The starting design is a 225-residue antibody Fv that sits with both variable domains against a DUF1735 domain-containing protein from Parapedobacter, covering a short helix and the strands and loops around it. All structures and binding effects here are predictions, not measurements.

Target: MKHYLTLAVGFLVVLGISSCKKEYYDVVNPNPNSTYVYAIGTNAWQWESGVSHQVFHTKSLPELTEYYLLEGNVSVAISFDGESSYDILPTTFNGIAYSVNYTVGSITIYAEDPLAEPGIEIDLPSPAVVKVVLSESDFIREL

Starting design: VH: QITLKESGPTLVKPTQTLTLTCTVSGFSLTSFGVHWIRQPPGKALEWLGVIYENGQKHYNAAFMSRLTITKDNSKNQVVLTMNNMDPVDTATYYCARLERNLDPLEYWGQGTLVTVSS VL: DIQMTQSPSSLSASVGDRVTITCKASQDVYILVAWYQQKPGKAPKLLIYDASSRDTGVPDRFSGSGYGTDFTFTISSLQPEDIATYFCQQDFVATSTFGQGTKLEIK

The predicted pose of the binder on its target:
């Protein structure tokens, strides 16, 4: 009977040590997203050919690879107040609709009259700061 | 090859109207705006105005009462007209394409010196 | 209009020196400041845009920094070909404005 009690005590001590050691060495290897920030001044917008209700701005972004186009995620936000606040695109701000198109190597912001009425000319947008976040994602399956 | 070139009179009398022509090559005026900038001798550059690709215009408020910018897309010409010239308007006048879409690609004319004196 | 106040108005330095030029905007312009080089009888040439980005082909010795109202342009090691007038520009609003320029001479 005496040697069974000795084995039980030894077993509990070993389990306790292993649990504490695991908690101490839990290493997080984050997969950091990439954030890019750039500004668009009033004269940096270009009018869409033959229209008066749409302007655009294209930014070169070589880090926007085919991976991000097809599998990853691209998130875009815009600030009109010196980065005190950001609106997630697409959005409407002061009567102008802002939207995003991206391809490998570039990102385009569109600013337009949301009604696209004939003969309406939009004002050029206020100066803005754009924040682009490139995020990785595991492609699991096509649906 | 993208170029811009200013042409017009180099001497204007006070009260007369200045007319300068910017002739562009290597790009379409339906795709890019053209700016006018001047520089008085030994002084800072002064932005005068722009005519955008769609024909819209924006003028510096200090000059807008006497300034007109027009263009002819088929002739590749942008025209600056400035009324009631004064000796303080003596400057080198530039036309420029100041593109900040995609990457900054700036193209300036060589400039033309306009002297206003009697 | 947004005024750009540049300092100093002239500067004399030796080859290899570090040169610093400052520009102050009369209101917040974020990072929308450019720096130009102008040689006598020539049109301006863009060196720096968006406060700190070098234009294509601009040597690494040219740099810029700043945010809001206070901006700095630096030549890290002055070269003989850098003799020019340098000026800042705000590109925040449609009516662009320029600093009065800094004339740089080699001793």
């Amino acid at each position: 009977m005496k040697h069974y009690l000795t084995l039980a005590v030894g077993f509990l001590v070993v389990l306790g040590i292993s649990s504490c050691k695991k908690e101490y060495y839990d290493v997080v290897n984050p997969n950091p997203n990439s954030t890019y920030v750039y500004a668009i001044g009033t004269n940096a917008w270009q009018w869409e050919s033959g229209v008066s209700h749409q302007v655009f701005h294209t930014k070169s972004l070589p880090e926007l690879t085919e991976y991000y186009l097809l599998e990853g995620n691209v998130s875009v936000a815009i600030s009109f107040d010196g980065e005190s606040s950001y609106d997630i695109l697409p959005t409407t701000f002061n009567g102008i609709a802002y939207s995003v198109n991206y391809t490998v190597g570039s990102i385009t912001i569109y600013a337009e009259d949301p009604l696209a009425e004939p003969g309406i000319e939009i004002d050029l947008p206020s100066p803005a700061v754009v924040k682009v976040v490139l995020s990785e994602s595991d492609f699991i399956r096509e649906l | 090859q993208i170029t811009l070139k200013e042409s017009g009179p180099t001497l204007v009398k006070p009260t007369q109207t200045l007319t300068l022509t910017c002739t562009v090559s290597g790009f379409s005026l339906t795709s890019f705006g053209v700016h006018w900038i001047r520089q008085p001798p030994g002084k800072a550059l002064e932005w005068l105005g722009v005519i955008y690709e769609n024909g819209q215009k924006h003028y510096n408020a200090a000059f807008m009462s006497r300034l007109t910018i027009t263009k002819d897309n088929s002739k590749n010409q942008v025209v600056l007209t400035m009324n009631n010239m004064d000796p303080v308007d003596t400057a080198t006048y530039y036309c420029a394409r100041l593109e900040r879409n995609l990457d900054p690609l700036e193209y300036w004319g060589q400039g033309t010196l306009v002297t206003v004196s009697s | 209009d947004i005024q750009m106040t540049q300092s100093p108005s002239s500067l004399s330095a030796s080859v290899g020196d570090r040169v610093t030029i400052t520009c102050k905007a009369s209101q917040d312009v974020y990072i929308l400041v450019a720096w130009y080089q102008q040689k006598p009888g020539k049109a301006p040439k863009l060196l720096i845009y968006d406060a700190s980005s070098r234009d294509t082909g601009v040597p690494d010795r040219f740099s810029g920094s700043g945010y809001g109202t206070d901006f700095t342009f630096t030549i890290s090691s002055l070269q003989p070909e850098d003799i020019a007038t340098y000026f800042c520009q705000q590109d925040f609003v449609a009516t662009s404005t320029f600093g009065q320029g800094t004339k740089l001479e080699i001793k």

Numbering runs sequentially along each chain rather than by an antibody scheme. In VH, CDR-H2 gathers around target Trp47, while CDR-H3 follows the target from Phe56 to Ser60. In VL, CDR-L1 covers target Ala39 and reaches Gly82, and the CDR-L3 backbone hydrogen-bonds to the target helix at Thr42 and Asn43. Each design is made from the best so far, which I call the baseline.

### Design 1: VL 92 and 94

VL p.Phe92Trp with VL p.Ala94Gly is a large predicted regression from the baseline. VL Trp92 still rests on target Pro127, but the backbone hydrogen bonds from this position to target Thr42 disappear. VL Gly94 bonds to both Thr42 and Asn43 of the target, apparently without making up the loss. The bulkier ring or the more flexible glycine could be unsettling CDR-L3, and neither is kept.

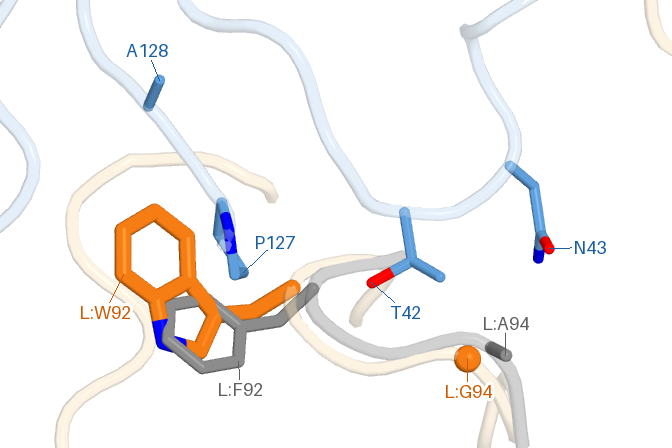
VL p.Phe92Trp and p.Ala94Gly near target Thr42, Asn43 and Pro127, with old side chains gray, new ones orange and target residues blue. Here and below, any dashes link polar atoms that lie close in one sampled model; the discussion ignores those that don't recur across predictions.

### Design 2: VL 30 and 50

Let's talk about VL p.Tyr30Trp with VL p.Asp50Trp. The pair hurts predicted binding and is dropped. VL Trp30 spreads over target Phe80 to Gly82 and Pro127 to Val129, but gives up the tyrosine's hydrogen bond to the Gly82 backbone. VL Trp50 leans on target Lys59, where the aspartate only grazed target Ala39. The added surface may not repay the loss of polar groups, including a negative charge near that lysine.

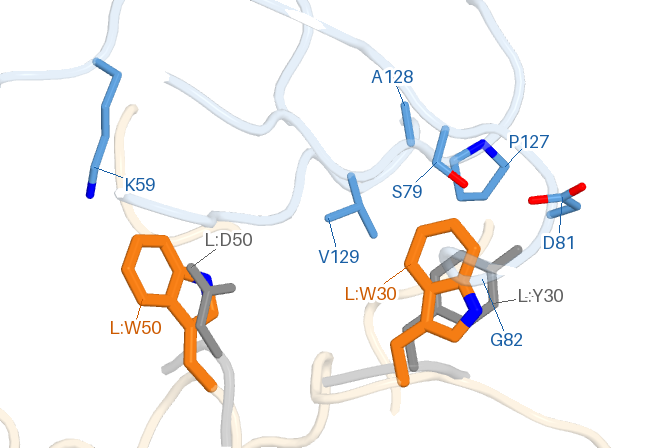
VL p.Tyr30Trp and p.Asp50Trp with target Lys59, Gly82, Pro127 and Val129.

### Design 3: VH 56 and VL 94

Against the target, VH p.Gln56Leu with VL p.Ala94Ile makes for an essentially unchanged binder in the prediction. VH Leu56 stays against target Trp47 and Glu121 but cannot hydrogen-bond to the glutamate. VL Ile94 keeps the backbone bond to target Asn43 and adds packing there and on Thr42 and Leu124, while VH Tyr52 loses its own bond to Asn43. Gains and losses plausibly cancel, and the baseline stays.

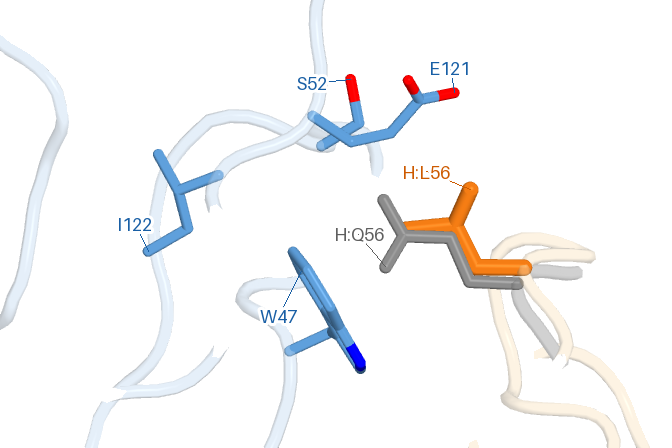
VH p.Gln56Leu beside target Trp47 and Glu121.

### Design 4: VH 52 and 101

With VH p.Tyr52Ile and VH p.Asn101Phe, predicted engagement of the target wanes sharply. No reliable pose emerges, so only the old contacts can guide us. In the baseline, VH Tyr52 hydrogen-bonds to target Asn43 and lies against Trp47 and Leu124, and VH Asn101 bonds to the target backbone at Phe56 and Thr58. Neither new side chain can supply those bonds, which may explain the drop. Both are discarded.

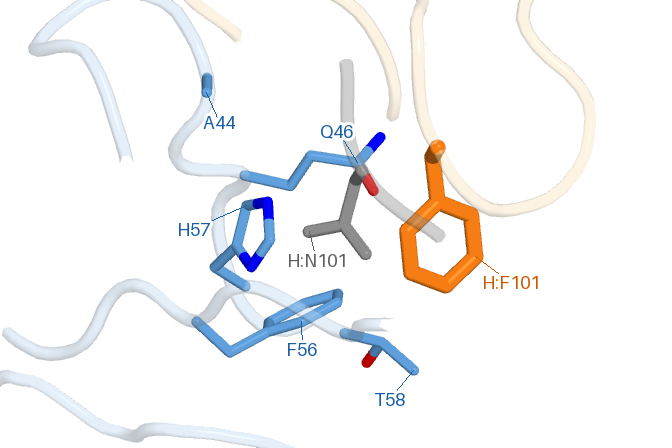
VH p.Asn101Phe with target Phe56, His57 and Thr58.

### Design 5: VH 100 and VL 30

VH p.Arg100Val with VL p.Tyr30Lys, compared with the baseline, is predicted to reduce affinity. VH Val100 still touches target Ala44 but loses the backbone bond to His57. VL Lys30 trades the tyrosine's hold on target Gly82 for a salt bridge with Glu83 and contact with Ala39. Surface salt bridges often earn little because water competes for both charges, so this may be a poor exchange. The baseline stands.

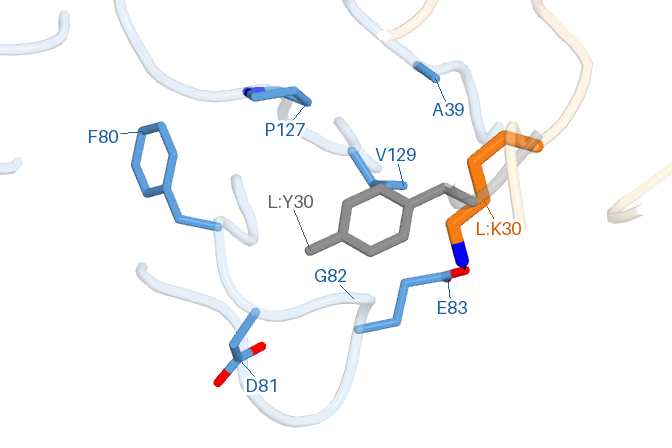
VL p.Tyr30Lys among target Ala39, Gly82, Glu83 and Val129.

### Design 6: VL 92 and 94

VL p.Phe92Leu with VL p.Ala94Gln gives no real predicted change from the baseline and is not adopted. VL Leu92 retains the contact with target Pro127 and the backbone-to-backbone bond with Thr42. VL Gln94 adds a side-chain bond to target Asn43 alongside the backbone one. Read with design 1, this suggests that the loop's backbone placement matters more than an aromatic ring at VL 92.

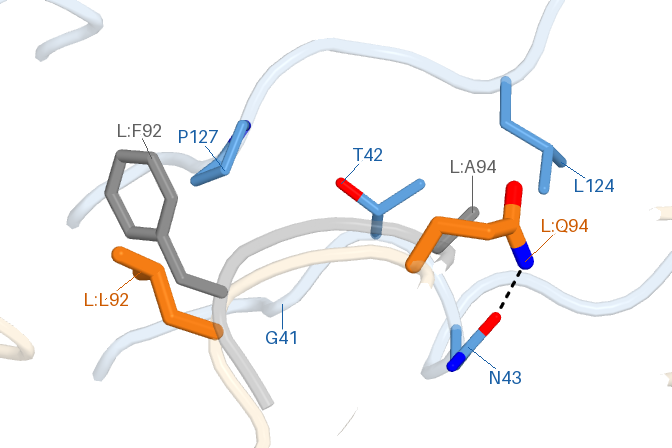
VL p.Phe92Leu and p.Ala94Gln near target Thr42, Asn43 and Pro127.

### Design 7: VL 30 and 32

Now take VL p.Tyr30Gly with VL p.Leu32Phe. The pair badly hurts predicted binding, leaves no trustworthy pose and is dropped. Glycine removes the side chain that reached target Gly82 and Val129. VL Leu32 lies against target Ala39 and Gly41, small residues where a rigid ring might run into the backbone. Either change could be responsible.

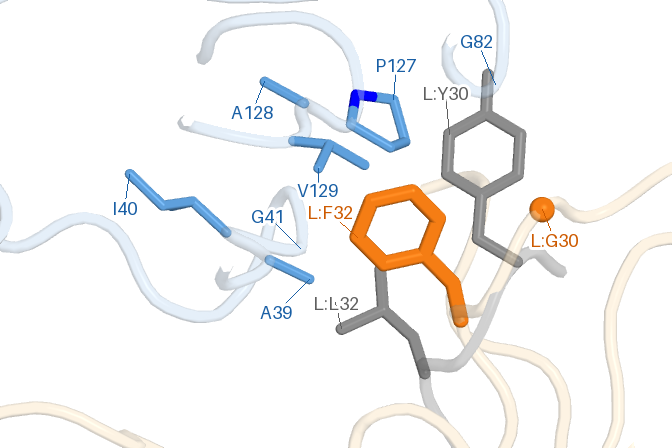
VL p.Leu32Phe and p.Tyr30Gly with target Ala39, Gly41, Gly82 and Val129.

### Design 8: VH 32 and 101

Against the target, VH p.Phe32Tyr with VH p.Asn101Arg makes for a far worse predicted binder. The complex is too uncertain to read, and the baseline stays. VH Phe32 only brushes target Gln46, so my suspicion falls on VH 101, where a long, charged arginine is unlikely to reproduce a short amide's bonds to the target backbone.

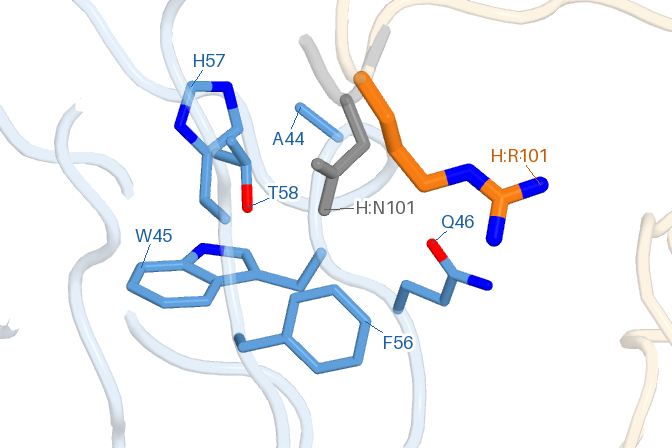
VH p.Asn101Arg with target Gln46, Phe56, His57 and Thr58.

### Design 9: VH 54 and 101

With VH p.Asn54Leu and VH p.Asn101Val, modelled engagement falls steeply, again without a dependable pose, and neither is kept. VH Asn54 touches target Trp47, which leucine could plausibly do too. Valine is near asparagine in size but has no polar group for the target backbone at Phe56 and Thr58. Designs 4, 8 and 9 together implicate VH Asn101, although none changes it alone.

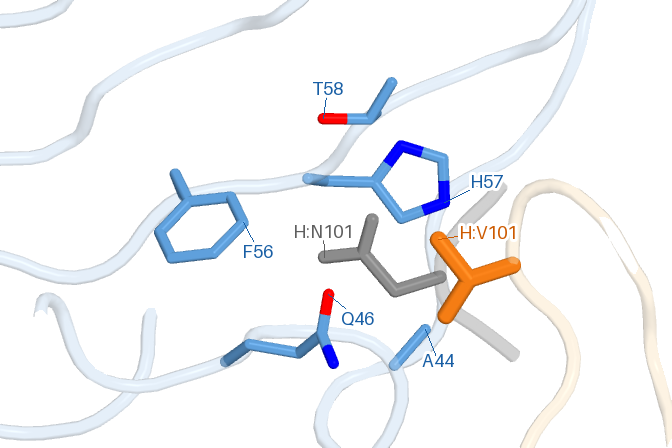
VH p.Asn101Val with target Phe56, His57 and Thr58.

### Design 10: VH 103 and VL 93

VH p.Asp103Gln with VL p.Val93Thr is predicted to enhance affinity over the baseline, and both are carried forward. The contacts do not explain the gain. VH Asp103 skims target Ser60 and its replacement has no stable partner, while VL 93 only grazes target Thr42 and Asn43 before and after.

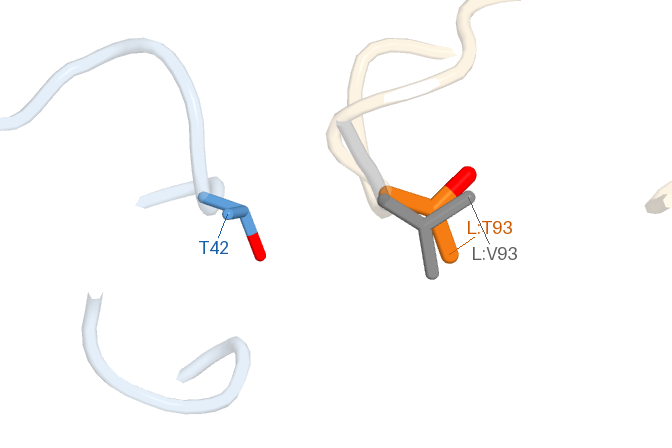
VL p.Val93Thr next to target Thr42.

### Design 11: VH 31 and VL 93

VH p.Ser31Lys with the reversion VL p.Thr93Val is a predicted regression from the new baseline. VH Lys31 loses the serine's backbone bond to target Gln46 and merely brushes Ser49. VL Val93 remains peripheral, but VL Tyr30 slips off target Pro127 and Ala128 toward Glu83. Threonine may help seat the VL loops, though the lysine confounds that reading. VH Ser31 and VL Thr93 stay.

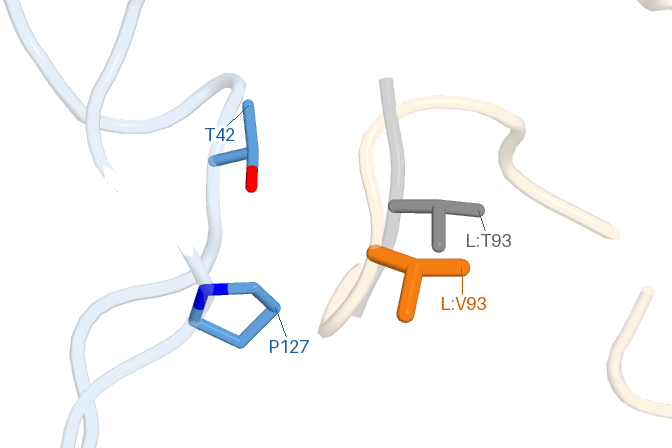
VL p.Thr93Val near target Thr42 and Pro127.

### Design 12: VH 53 and VL 31

Let's talk about VH p.Glu53Gln with VL p.Ile31Glu. The pair helps predicted binding and joins the baseline. VH Gln53 stays against target Trp47 but no longer bonds to its backbone. Where VL Ile31 simply touched target Ala39, VL Glu31 hydrogen-bonds to that residue's backbone and lies against Tyr38.

Elsewhere, VH Gln56 moves from target Glu121 to the Ile122 backbone, and VH Glu99 replaces VH Ser31 in bonding to target Gln46. Satisfying the strand backbone at target Ala39 is an attractive explanation, but the credit belongs to the pair.

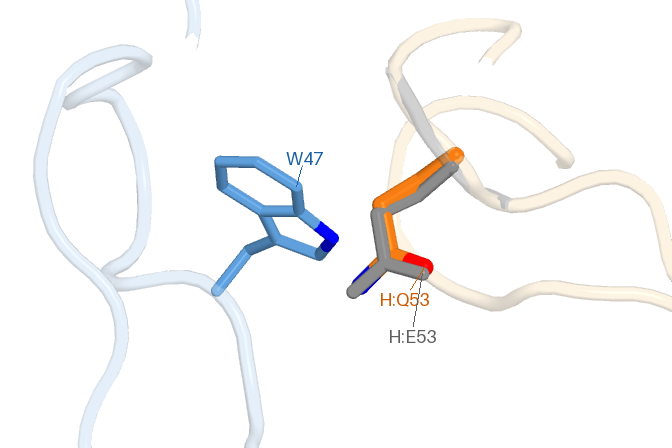
VH p.Glu53Gln beside target Trp47, with the old binder laid onto the new pose.

### Design 13: VH 98 and VL 55

Against the target, VH p.Leu98Phe with VL p.Asp55Asn makes for much the same predicted binder. Neither position holds a lasting target contact before or after, which fits the result. VH Glu99 and VH Asn101 let go of target Gln46 at little apparent cost. The baseline is unchanged.

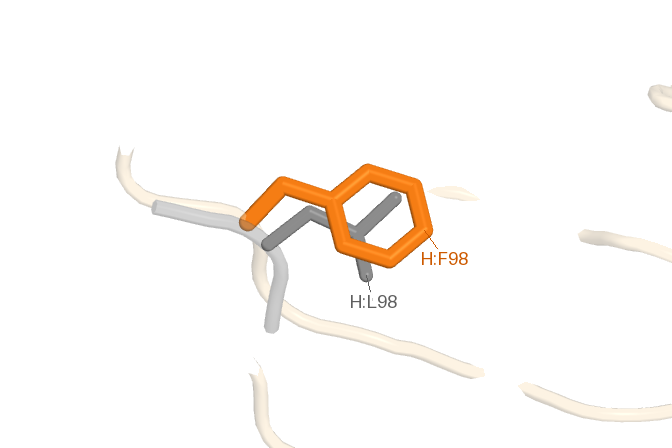
VH p.Leu98Phe, with no target residue close enough to draw.

### Design 14: VH 100 and 104

With VH p.Arg100Phe and VH p.Pro104Ala, predicted engagement intensifies, and both are kept. VH Arg100 lay against target Asn43 and Ala44, whereas the phenylalanine covers Ala44, Trp45 and Gln46. VH 104 makes no steady contact either way, but its neighbor VH Gln103 now bonds to the target Ala39 backbone, and VH His35 and VH Leu98 close on target Asn43.

VH Asn101 meanwhile loses contacts with target Ala44 and Gln46. The flat ring may suit this patch, and removing proline may let CDR-H3 resettle, but the effects cannot be separated.

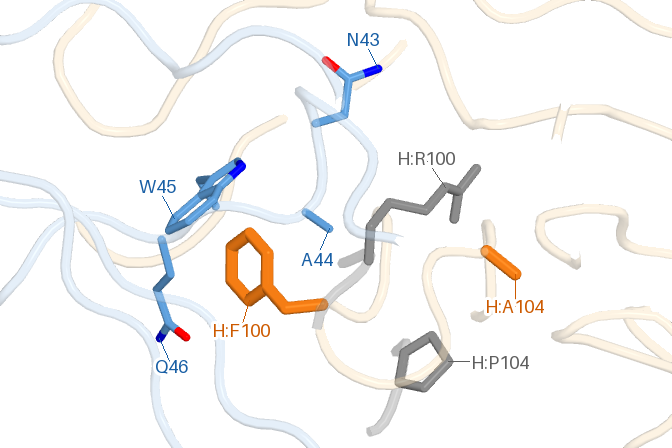
VH p.Arg100Phe and p.Pro104Ala with target Asn43 through Gln46.

### Design 15: VH 31 and 54

VH p.Ser31Glu with VH p.Asn54Gln, compared with the baseline, is predicted to roughly preserve affinity. VH 31 hardly reaches target Gln46 with either side chain. VH Gln54 remains against target Trp47 and Glu121 but drops the hydrogen bond that the asparagine now makes to Glu121, suggesting that bond is dispensable. Neither mutation is adopted.

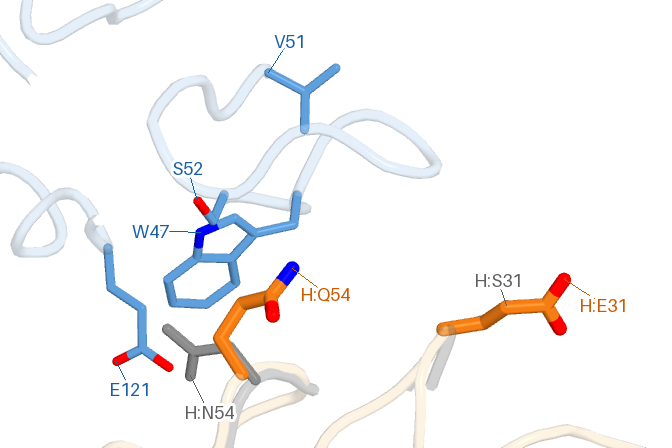
VH p.Asn54Gln and p.Ser31Glu with target Trp47 and Glu121.

### Design 16: VH 52 and 100

VH p.Tyr52Val with VH p.Phe100Ser is a predicted step back from the baseline and is dropped. VH Val52 keeps target Leu124 but loses Trp47 and the bond to Asn43. VH Ser100 keeps target Gln46 and gains a backbone bond to His57, yet leaves Ala44 and Trp45. New bonds from VH Gln53 and VH Asn54 to the target backbone seem not to compensate for the missing rings.

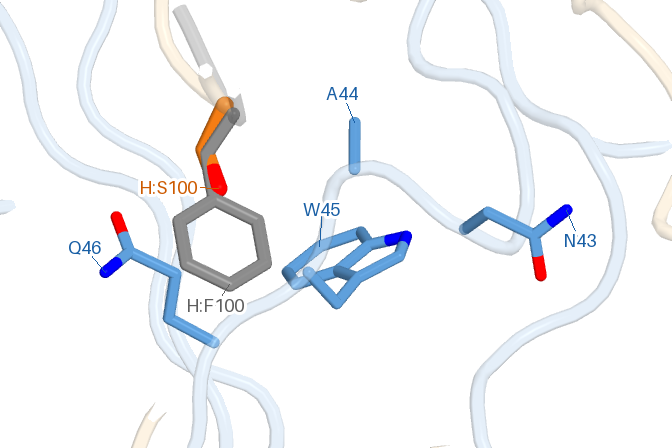
VH p.Phe100Ser with target Asn43 through Gln46.

### Design 17: VH 54 and VL 92

Consider VH p.Asn54Phe with VL p.Phe92Met. The pair leaves predicted binding about where it was, so the baseline stays. VH Phe54 exchanges the bond to target Glu121 for extra contact with Val51 and Ser52. VL Met92 loses target Ala39 but, like leucine earlier, preserves the Pro127 contact and the backbone bond with Thr42, which may be what this position mainly needs.

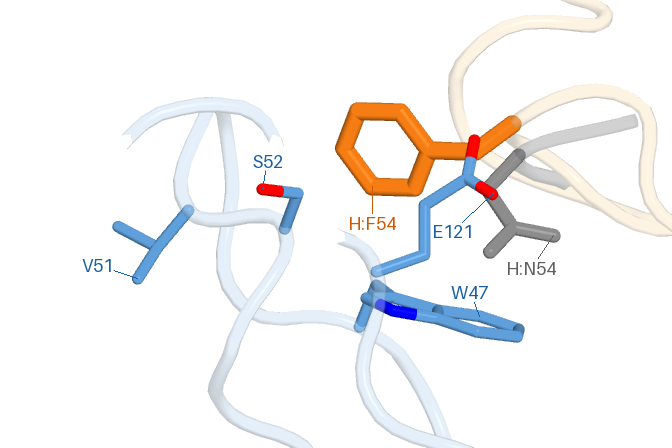
VH p.Asn54Phe among target Trp47, Val51, Ser52 and Glu121.

### The resulting binder

The best overall is design 14, predicted to bind far better than the start. It carries p.Glu53Gln, p.Arg100Phe, p.Asp103Gln and p.Pro104Ala in VH, and p.Ile31Glu and p.Val93Thr in VL.

Final design: VH: QITLKESGPTLVKPTQTLTLTCTVSGFSLTSFGVHWIRQPPGKALEWLGVIYQNGQKHYNAAFMSRLTITKDNSKNQVVLTMNNMDPVDTATYYCARLEFNLQALEYWGQGTLVTVSS VL: DIQMTQSPSSLSASVGDRVTITCKASQDVYELVAWYQQKPGKAPKLLIYDASSRDTGVPDRFSGSGYGTDFTFTISSLQPEDIATYFCQQDFTATSTFGQGTKLEIK

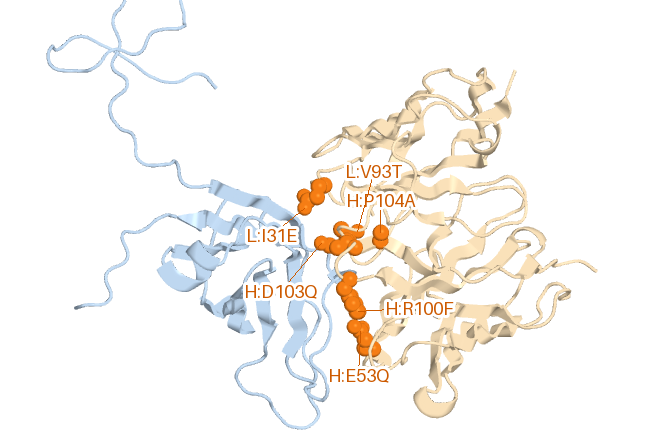
The final complex, with the target pale blue, the binder pale orange and side chains that differ from the start as orange spheres.

Since every mutation arrives with a partner, preferences at single positions are inferences. In the confidently modelled final interface, the predictions favor aromatic side chains along target Asn43 to Trp47, namely tyrosine at VH 52 and phenylalanine at VH 100. They also favor polar side chains that reach the target backbone, with VL Glu31 bonding to Ala39 and VH Gln103 to Ala39 and Gly41. Around these, VL Tyr30 covers target Ala39, Glu83 and Val129, VL Leu32 rests on target Ala39, and VL Asp50 forms a salt bridge with target Lys59.

The CDR-L3 backbone holds target Thr42 and Asn43, and appears to accept phenylalanine, leucine or methionine at VL 92 and alanine, isoleucine or glutamine at VL 94. VH 54 also tolerates glutamine or phenylalanine.

The predictions disfavor the pairs that shrink VH Tyr52, replace VL Tyr30, or combine tryptophan at VL 92 with glycine at VL 94. They also argue for keeping VH Asn101, although it is tested only in the starting background and is not a main contact in the final one. Overall, they favor well-placed rings and hydrogen bonds to the target backbone over added bulk alone.